Student: Which residue stands out at this site on the target, a RidA family protein?

Tutor: An isoleucine in a short helical stretch, which the starting nanobody surrounds with framework and loop side chains. All structures and outcomes here come from computation, so better and worse reflect predictions, not measured affinities.

Student: The target sequence is MARTALILGKPLEITVPFSLGVTSSGRLLHTAGITARDAEGEVVGEGDMRAQVAQCFANLADILEHAATSFDKVVKFTIFTTDIDRFNRDTRDIRFPYFSGRPAATLVEVRRLVDPRMLVEIEAIVCLD

The starting nanobody is DVQLVESGGGSVQAGGSLRLSCAASGRGFSIALMAWFRQAPGKEREFVVAIKWSNGTTSYADSVKGRFTISVDNAKDTVYLQMNSLKPEDTAVYYCAALAVNIETDQALTYWGLGTQVTVSS

A model of the two together, with the target as the first chain:
């Protein structure tokens, strides 16, 4: 199988939307770190974590569509945020639908992103096969 | 498309026993992991016990070790929780949960039951 989400049998696995590990084979798409920029490169949703997360996933959707793949093929998300409490608590309803394949995930707080208006940056590794 | 139905909840005196069951139903899935969680009034939901479907490996919360035993009937996709030596602190709504794998896609999803009340009187 080209993509397999691991199940270790730990209680944590019931309550989280991500897998503790994912194996993959075949061609992989590695995205850039995706931020809340519009098509012209302007940061949207200044000060608004929910708007920025929505924009990040919209931008990821464009990439996945171009590569003829989908969010259920994501192997791993890595998420950088400048305010992890706001991100973790306030964006579950808009981000969890994109975890439909139970990808591996890393979520960390960073002091800043390249533009101080950016609250979140997301990168993905995605199976193409 | 997986449904979990709990049963066996009720009221008992401290020191008593109850047996909960949780039956999974639906098509096109295989169960990987089943678990019980509980939520007491005014508290966060907490882990009680889990069992890995493939090999029967169990994990218990420290607060229930030695008093609670999980078992399975693989043929019926049913898990049982035998609760002995019950204490008032065990009073909670008990939720069954399953991590089930879609047979066609190999994608796993978590499913929750609606819960069953367990009340232990002193």
């Amino acid at each position: 199988m080209a993509r397999t989400a691991l199940i270790l049998g730990k209680p944590l696995e019931i309550t989280v939307p991500f897998s503790l590990g994912v194996t993959s084979s075949g061609r992989l798409l590695h995205t850039a770190g995706i931020t809340a920029r519009d098509a012209e490169g302007e940061v949207v949703g200044e000060g608004d974590m929910r708007a920025q997360v929505a924009q990040c996933f919209a931008n990821l959707a464009d990439i996945l569509e171009h590569a003829a793949t989908s969010f259920d093929k994501v192997v791993k998300f890595t998420i950088f945020t400048t305010d992890i409490d706001r991100f973790n608590r306030d964006t579950r309803d808009i981000r969890f639908p994109y975890f439909s394949g139970r990808p591996a995930a890393t979520l960390v707080e960073v002091r800043r992103l390249v533009d101080p208006r950016m609250l979140v940056e997301i990168e993905a590794i995605v199976c193409l096969d | 498309d997986v449904q979990l139905v709990e049963s066996g909840g009720g009221s008992v005196q401290a020191g008593g026993s109850l047996r909960l069951s949780c039956a999974a139903s639906g098509r096109g899935f295989s169960i990987a992991l089943m678990a019980w969680f509980r939520q007491a009034p005014g508290k966060e939901r907490e882990f009680v016990v889990a069992i890995k479907w493939s090999n029967g490996t169990t994990s218990y919360a420290d607060s229930v070790k030695g008093r609670f035993t999980i078992s399975v009937d693989n043929a019926k996709d049913t898990v049982y929780l035998q609760m002995n030596s019950l204490k008032p602190e065990d009073t909670a709504v008990y939720y069954c949960a399953a991590l089930a794998v879609n047979i066609e896609t190999d994608q796993a999803l978590t499913y929750w039951g609606l819960g069953t009340q367990v009340t232990v009187s002193s």

Numbering each chain sequentially, with no antibody scheme, that is target Ile14. Does p.Leu33Phe/p.Leu99Val/p.Leu109Trp make the nanobody bind better?

Tutor: No, predicted binding is worse. In the parent, our best design so far, CDR1 Leu33 rests on target Gly9 and Ile14, CDR3 Leu99 meets target Ile7, and Leu109 has no stable partner. The mutant cannot be placed reliably, so the cause is unclear.

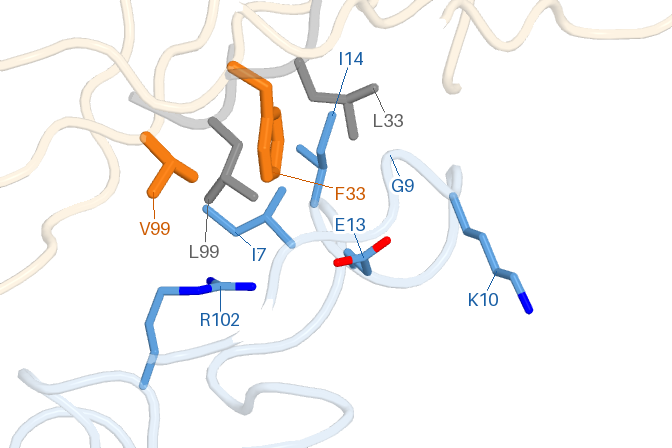
Substitutions p.Leu33Phe/p.Leu99Val near target Ile7, Gly9 and Ile14, with old side chains gray, new ones orange and target residues blue. These views use one predicted model apiece and draw its polar contacts as dashes; a bond that most other predictions lack is treated as absent in the text.

Student: How does p.Ser59Thr/p.Leu99Arg/p.Thr110Lys change binding?

Tutor: It erodes predicted binding severely, leaving no dependable structure. The parent's CDR2 Ser59 touches target Pro11, and Thr110 hydrogen-bonds to target Ile14's backbone. Two positive charges beside the target's isoleucines may be costly.

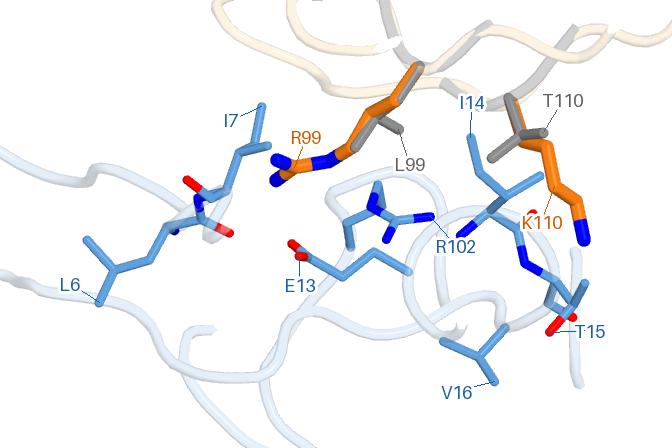
Substitutions p.Leu99Arg/p.Thr110Lys overlaid on the parent's pose, near target Ile7, Ile14 and Arg102.

Student: What does p.Leu33Asn do to affinity?

Tutor: The prediction lowers it, and the docking becomes uncertain. Asparagine is near leucine in size but polar, so position 33 probably needs a hydrophobic surface against target Gly9 and Ile14.

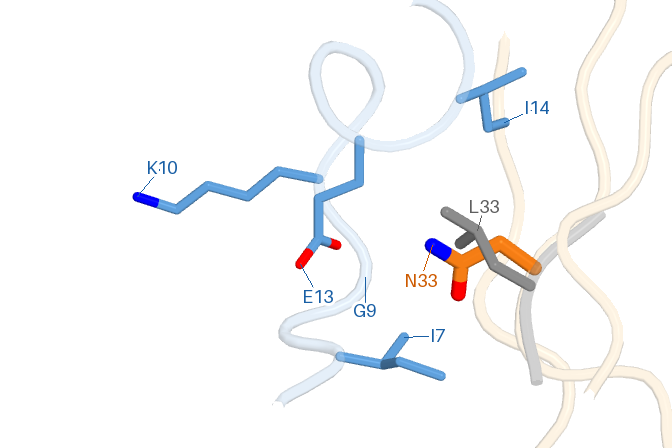
Substitution p.Leu33Asn beside target Gly9 and Ile14.

Student: Would p.Leu33Met/p.Ala97Pro/p.Leu99Ile be an upgrade?

Tutor: No, a predicted downgrade, with no settled pose. Ala97, at the base of CDR3, lies against target Ile14. Proline may distort the backbone there, though either leucine replacement could also contribute.

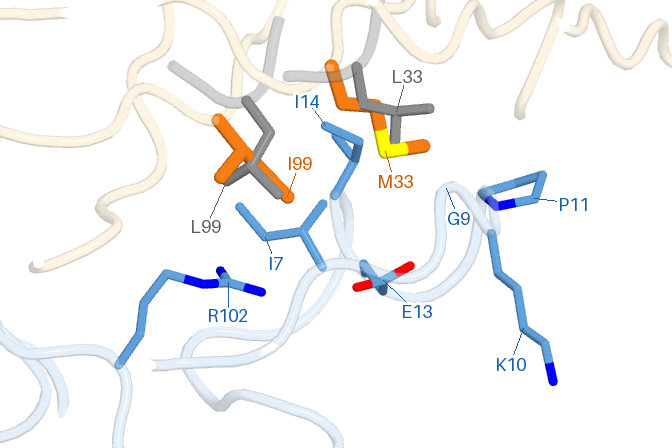
Substitutions p.Leu33Met/p.Leu99Ile near target Ile7, Gly9 and Ile14.

Student: Does p.Ser59Gln improve binding?

Tutor: No, predicted binding stays about the same. Glutamine touches target Pro11 as serine does, and its longer reach finds no new partner. We keep the parent.

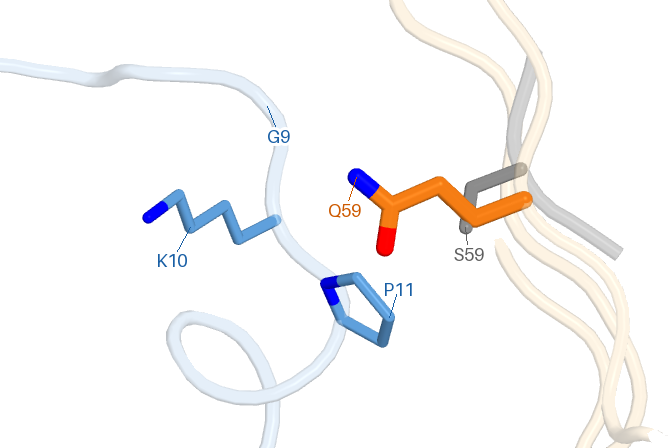
Substitution p.Ser59Gln beside target Pro11.

Student: Explain how p.Ala97Val/p.Leu99Met/p.Ala108Val affects binding.

Tutor: It leaves predicted binding much as it is. Val97 still meets target Ile14, Met99 reaches beyond target Ile7 to Glu13 and Ile14, and Val108 presses on target Ile7 and Arg102, which alanine only grazes. However, Thr110 loses its hydrogen bond and packing with target Ile14, perhaps cancelling the gains. The parent stays.

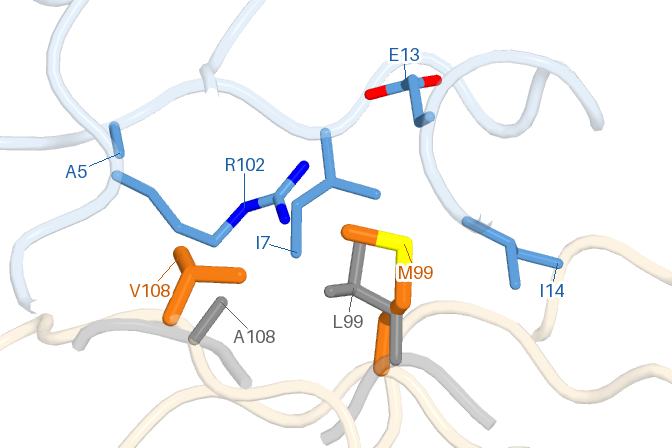
Substitutions p.Leu99Met/p.Ala108Val near target Ile7, Glu13, Ile14 and Arg102.

Student: How does p.Leu109Gln change affinity?

Tutor: The prediction raises it, making this the new parent. Leucine has no lasting target contact, while glutamine brushes target Arg102. A polar group may suit that neighborhood, but so faint a contact explains little.

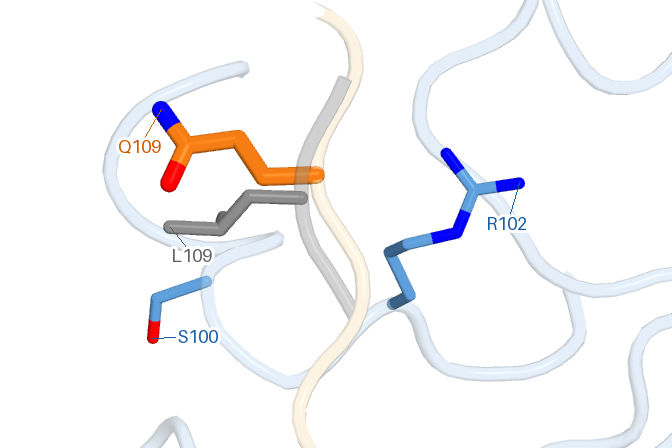
Substitution p.Leu109Gln near target Ser100 and Arg102.

Student: Suppose someone swaps in p.Gln107Leu/p.Ala108Pro/p.Thr110Gly. Is that an upgrade?

Tutor: Yes, a large predicted upgrade, and all three carry forward. Position 107 trades a hydrogen bond to target Asp72 for packing on target Gly101. Pro108 keeps alanine's contact with target Ile7 and adds Ala5 and Arg102, while Leu99 gains target Glu13.

There are losses too. Gly110 gives up threonine's hydrogen bond and only skims target Ile14, Ala35 and Phe37 leave that isoleucine, and Lys52 loses its hydrogen bond to target Leu8's backbone. Rigid proline near flexible glycine may help CDR3 fit, but we cannot credit any one substitution.

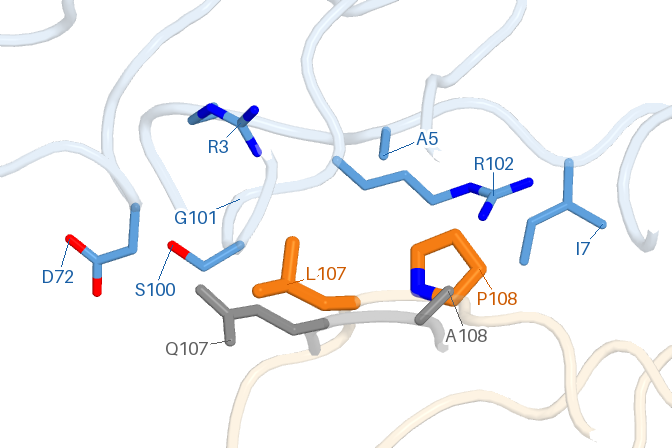
Substitutions p.Gln107Leu/p.Ala108Pro near target Ala5, Ile7, Asp72, Gly101 and Arg102.

Student: Does p.Pro108Glu make it bind better?

Tutor: No, predicted binding is far worse, with no trustworthy arrangement. Although glutamate could pair with target Arg102, it puts charge beside target Ala5 and Ile7 and removes proline's backbone constraint. Either effect could outweigh a salt bridge.

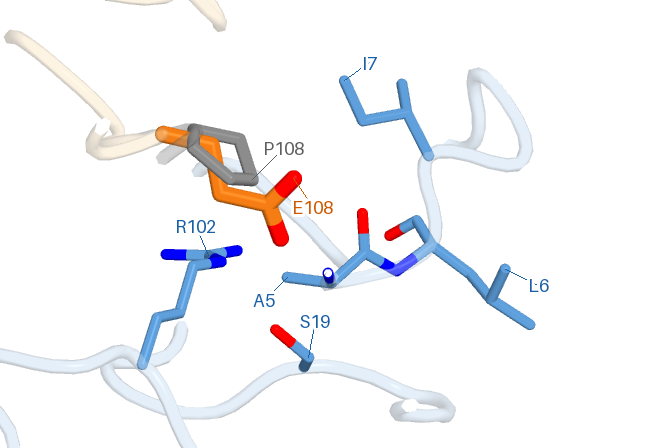
Substitution p.Pro108Glu overlaid on the parent's pose, near target Ala5, Ile7 and Arg102.

Student: What happens to binding with p.Ala32Phe/p.Ala98Tyr/p.Val101Trp?

Tutor: Predicted binding erodes sharply, and the pose is unresolved. The parent's Ala32 and Val101 lightly touch target Ile7, and Ala98 grazes target Ile14. Light contact need not mean spare room, and three aromatics may crowd the interface or the loops.

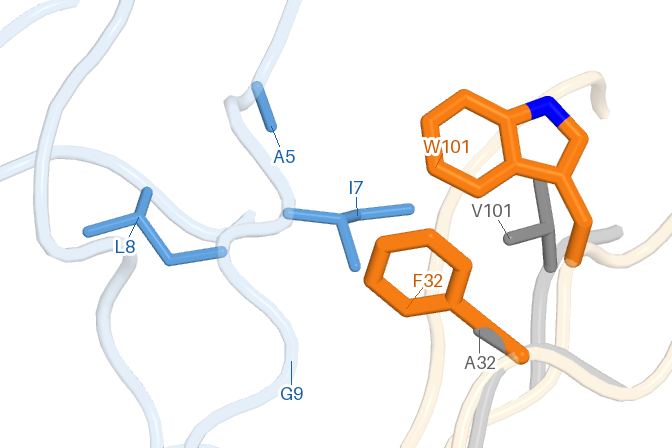
Substitutions p.Ala32Phe/p.Val101Trp overlaid on the parent's pose, near target Ile7 and Leu8.

Student: How does p.Ala97Met affect affinity?

Tutor: It lowers expected affinity greatly, and no clear complex emerges. Alanine's methyl already meets target Ile14, so methionine is probably too long. Compact valine is tolerated here, though in an earlier parent and alongside other substitutions.

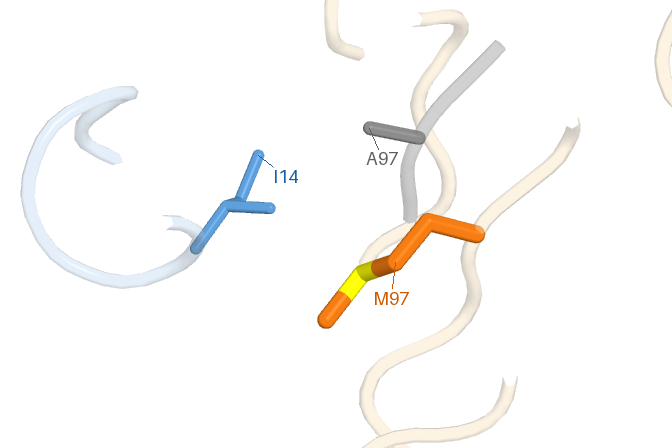
Substitution p.Ala97Met beside target Ile14.

Student: Would p.Ala32Gly/p.Leu33Phe/p.Lys52Glu be a step up?

Tutor: No, a steep predicted downgrade, without a reliable pose. The parent's Leu33 and CDR2 Lys52 both lie against target Gly9. A wider ring, a reversed charge or a looser CDR1 could each disturb that fit. Both Phe33 mutants fare poorly, but neither isolates it.

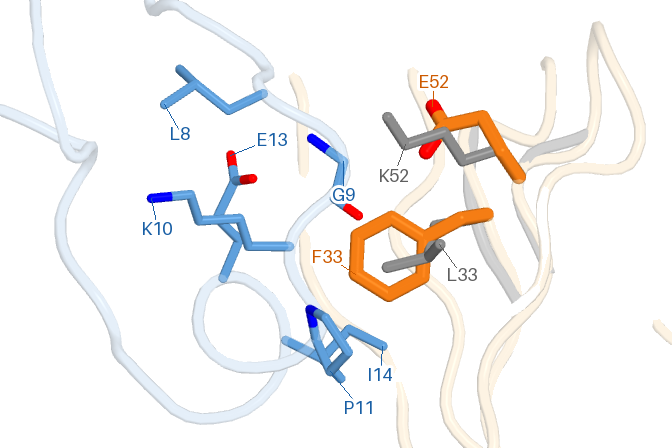
Substitutions p.Leu33Phe/p.Lys52Glu overlaid on the parent's pose, near target Gly9, Lys10 and Ile14.

Student: Does p.Gln109Tyr strengthen binding?

Tutor: Yes, predicted binding goes up, and this becomes the parent. Where glutamine only brushes target Arg102, tyrosine hydrogen-bonds to target Ser100's backbone, and Pro108's backbone gains a hydrogen bond to target Arg102. A polar tip on a long, rigid side chain seems to anchor this part of CDR3.

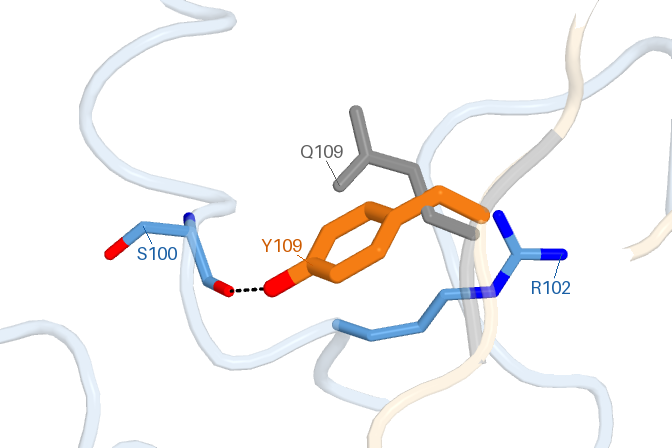
Substitution p.Gln109Tyr beside target Ser100 and Arg102.

Student: How does p.Leu33Met/p.Tyr109Phe/p.Gly110Thr alter binding?

Tutor: It erodes predicted binding heavily. Phe109 lacks the hydroxyl and loses the bond to target Ser100. Met33 adds target Lys10, Thr110 packs on target Ile14, Ala32 and Leu99 settle on target Ile7, and Lys52 bonds to target Leu8 again. Meanwhile Phe37, Ala97 and Leu99 lose target Pro11, Ile14 and Glu13, respectively. The missing hydroxyl is a plausible cause, but the other substitutions may matter too.

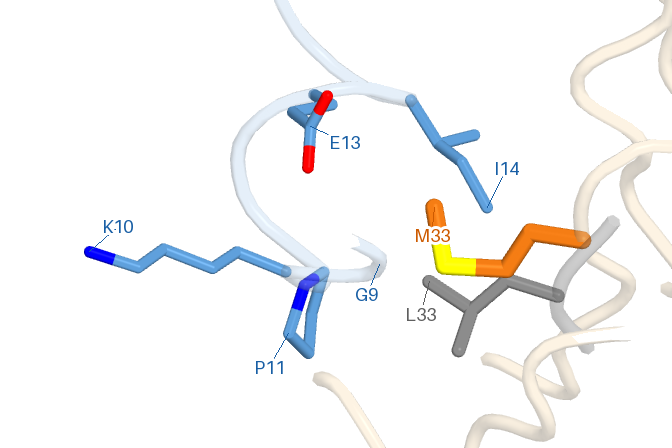
Substitution p.Leu33Met near target Gly9, Lys10 and Ile14.

Student: What does p.Asp106Gln do to affinity?

Tutor: It leaves expected affinity about unchanged, so Asp106 stays. Both side chains touch target Met1, suggesting that this contact does not need a negative charge.

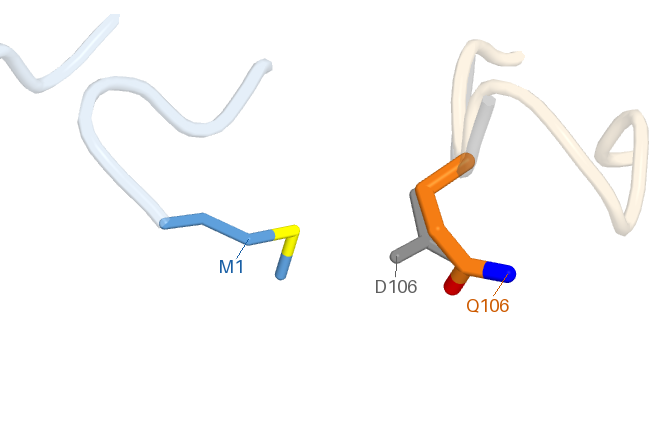
Substitution p.Asp106Gln beside target Met1.

Student: Suppose we swap in p.Val101Ala. Is that an upgrade?

Tutor: No, a large predicted downgrade. Valine only grazes target Ile7, yet with alanine that touch disappears and the nanobody shifts. Ala32, Lys52 and Leu99 engage target Ile7, while Leu99, Leu107 and Pro108 lose target Ile14, Gly101 and Ala5, respectively. Valine may brace CDR3 in its preferred shape.

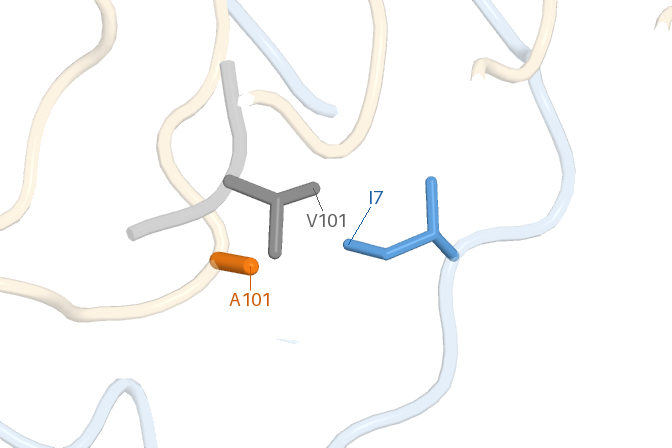
Substitution p.Val101Ala near target Ile7.

Student: Which design comes out best overall?

Tutor: The one carrying p.Gln107Leu/p.Ala108Pro/p.Leu109Tyr/p.Thr110Gly. It is predicted to bind far better than the starting nanobody, with a confidently modelled interface.

Its sequence is DVQLVESGGGSVQAGGSLRLSCAASGRGFSIALMAWFRQAPGKEREFVVAIKWSNGTTSYADSVKGRFTISVDNAKDTVYLQMNSLKPEDTAVYYCAALAVNIETDLPYGYWGLGTQVTVSS

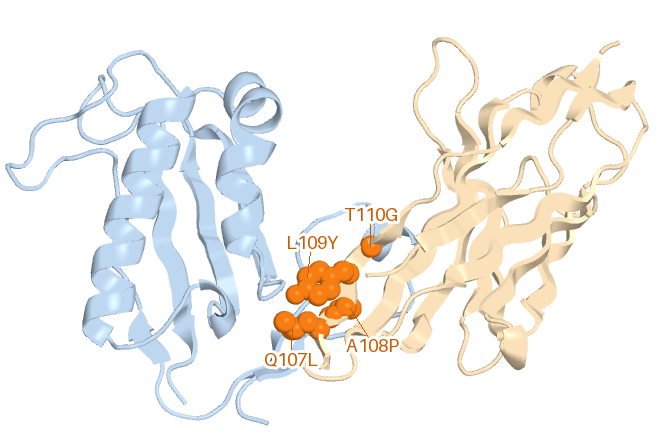
The final complex, with the target pale blue, the nanobody pale orange and side chains that differ from the start as orange spheres.

Student: So what does this target want from a binder?

Tutor: The predictions favor a snug hydrophobic surround for target Ile14, made of Leu33, a small residue at 97, Leu99 and framework Trp112. Framework Phe37 and Phe47 cover target Pro11, and Lys52 meets target Gly9.

Further along CDR3, they favor Leu107, Pro108 and Gly110 as a set, with leucine on target Gly101 and proline against target Ala5, Ile7 and Arg102. Position 109 does best with tyrosine, which bonds to target Ser100's backbone. Keep the nanobody's Val101 despite its light contact, while positions 59 and 106 both accept glutamine.

The predictions argue against polar asparagine at 33, long methionine at 97 and glutamate at 108. Less certainly, since they come in combinations, avoid aromatics at 32, 33, 98 and 101, positive charges at 99 and 110, and removing Tyr109's hydroxyl.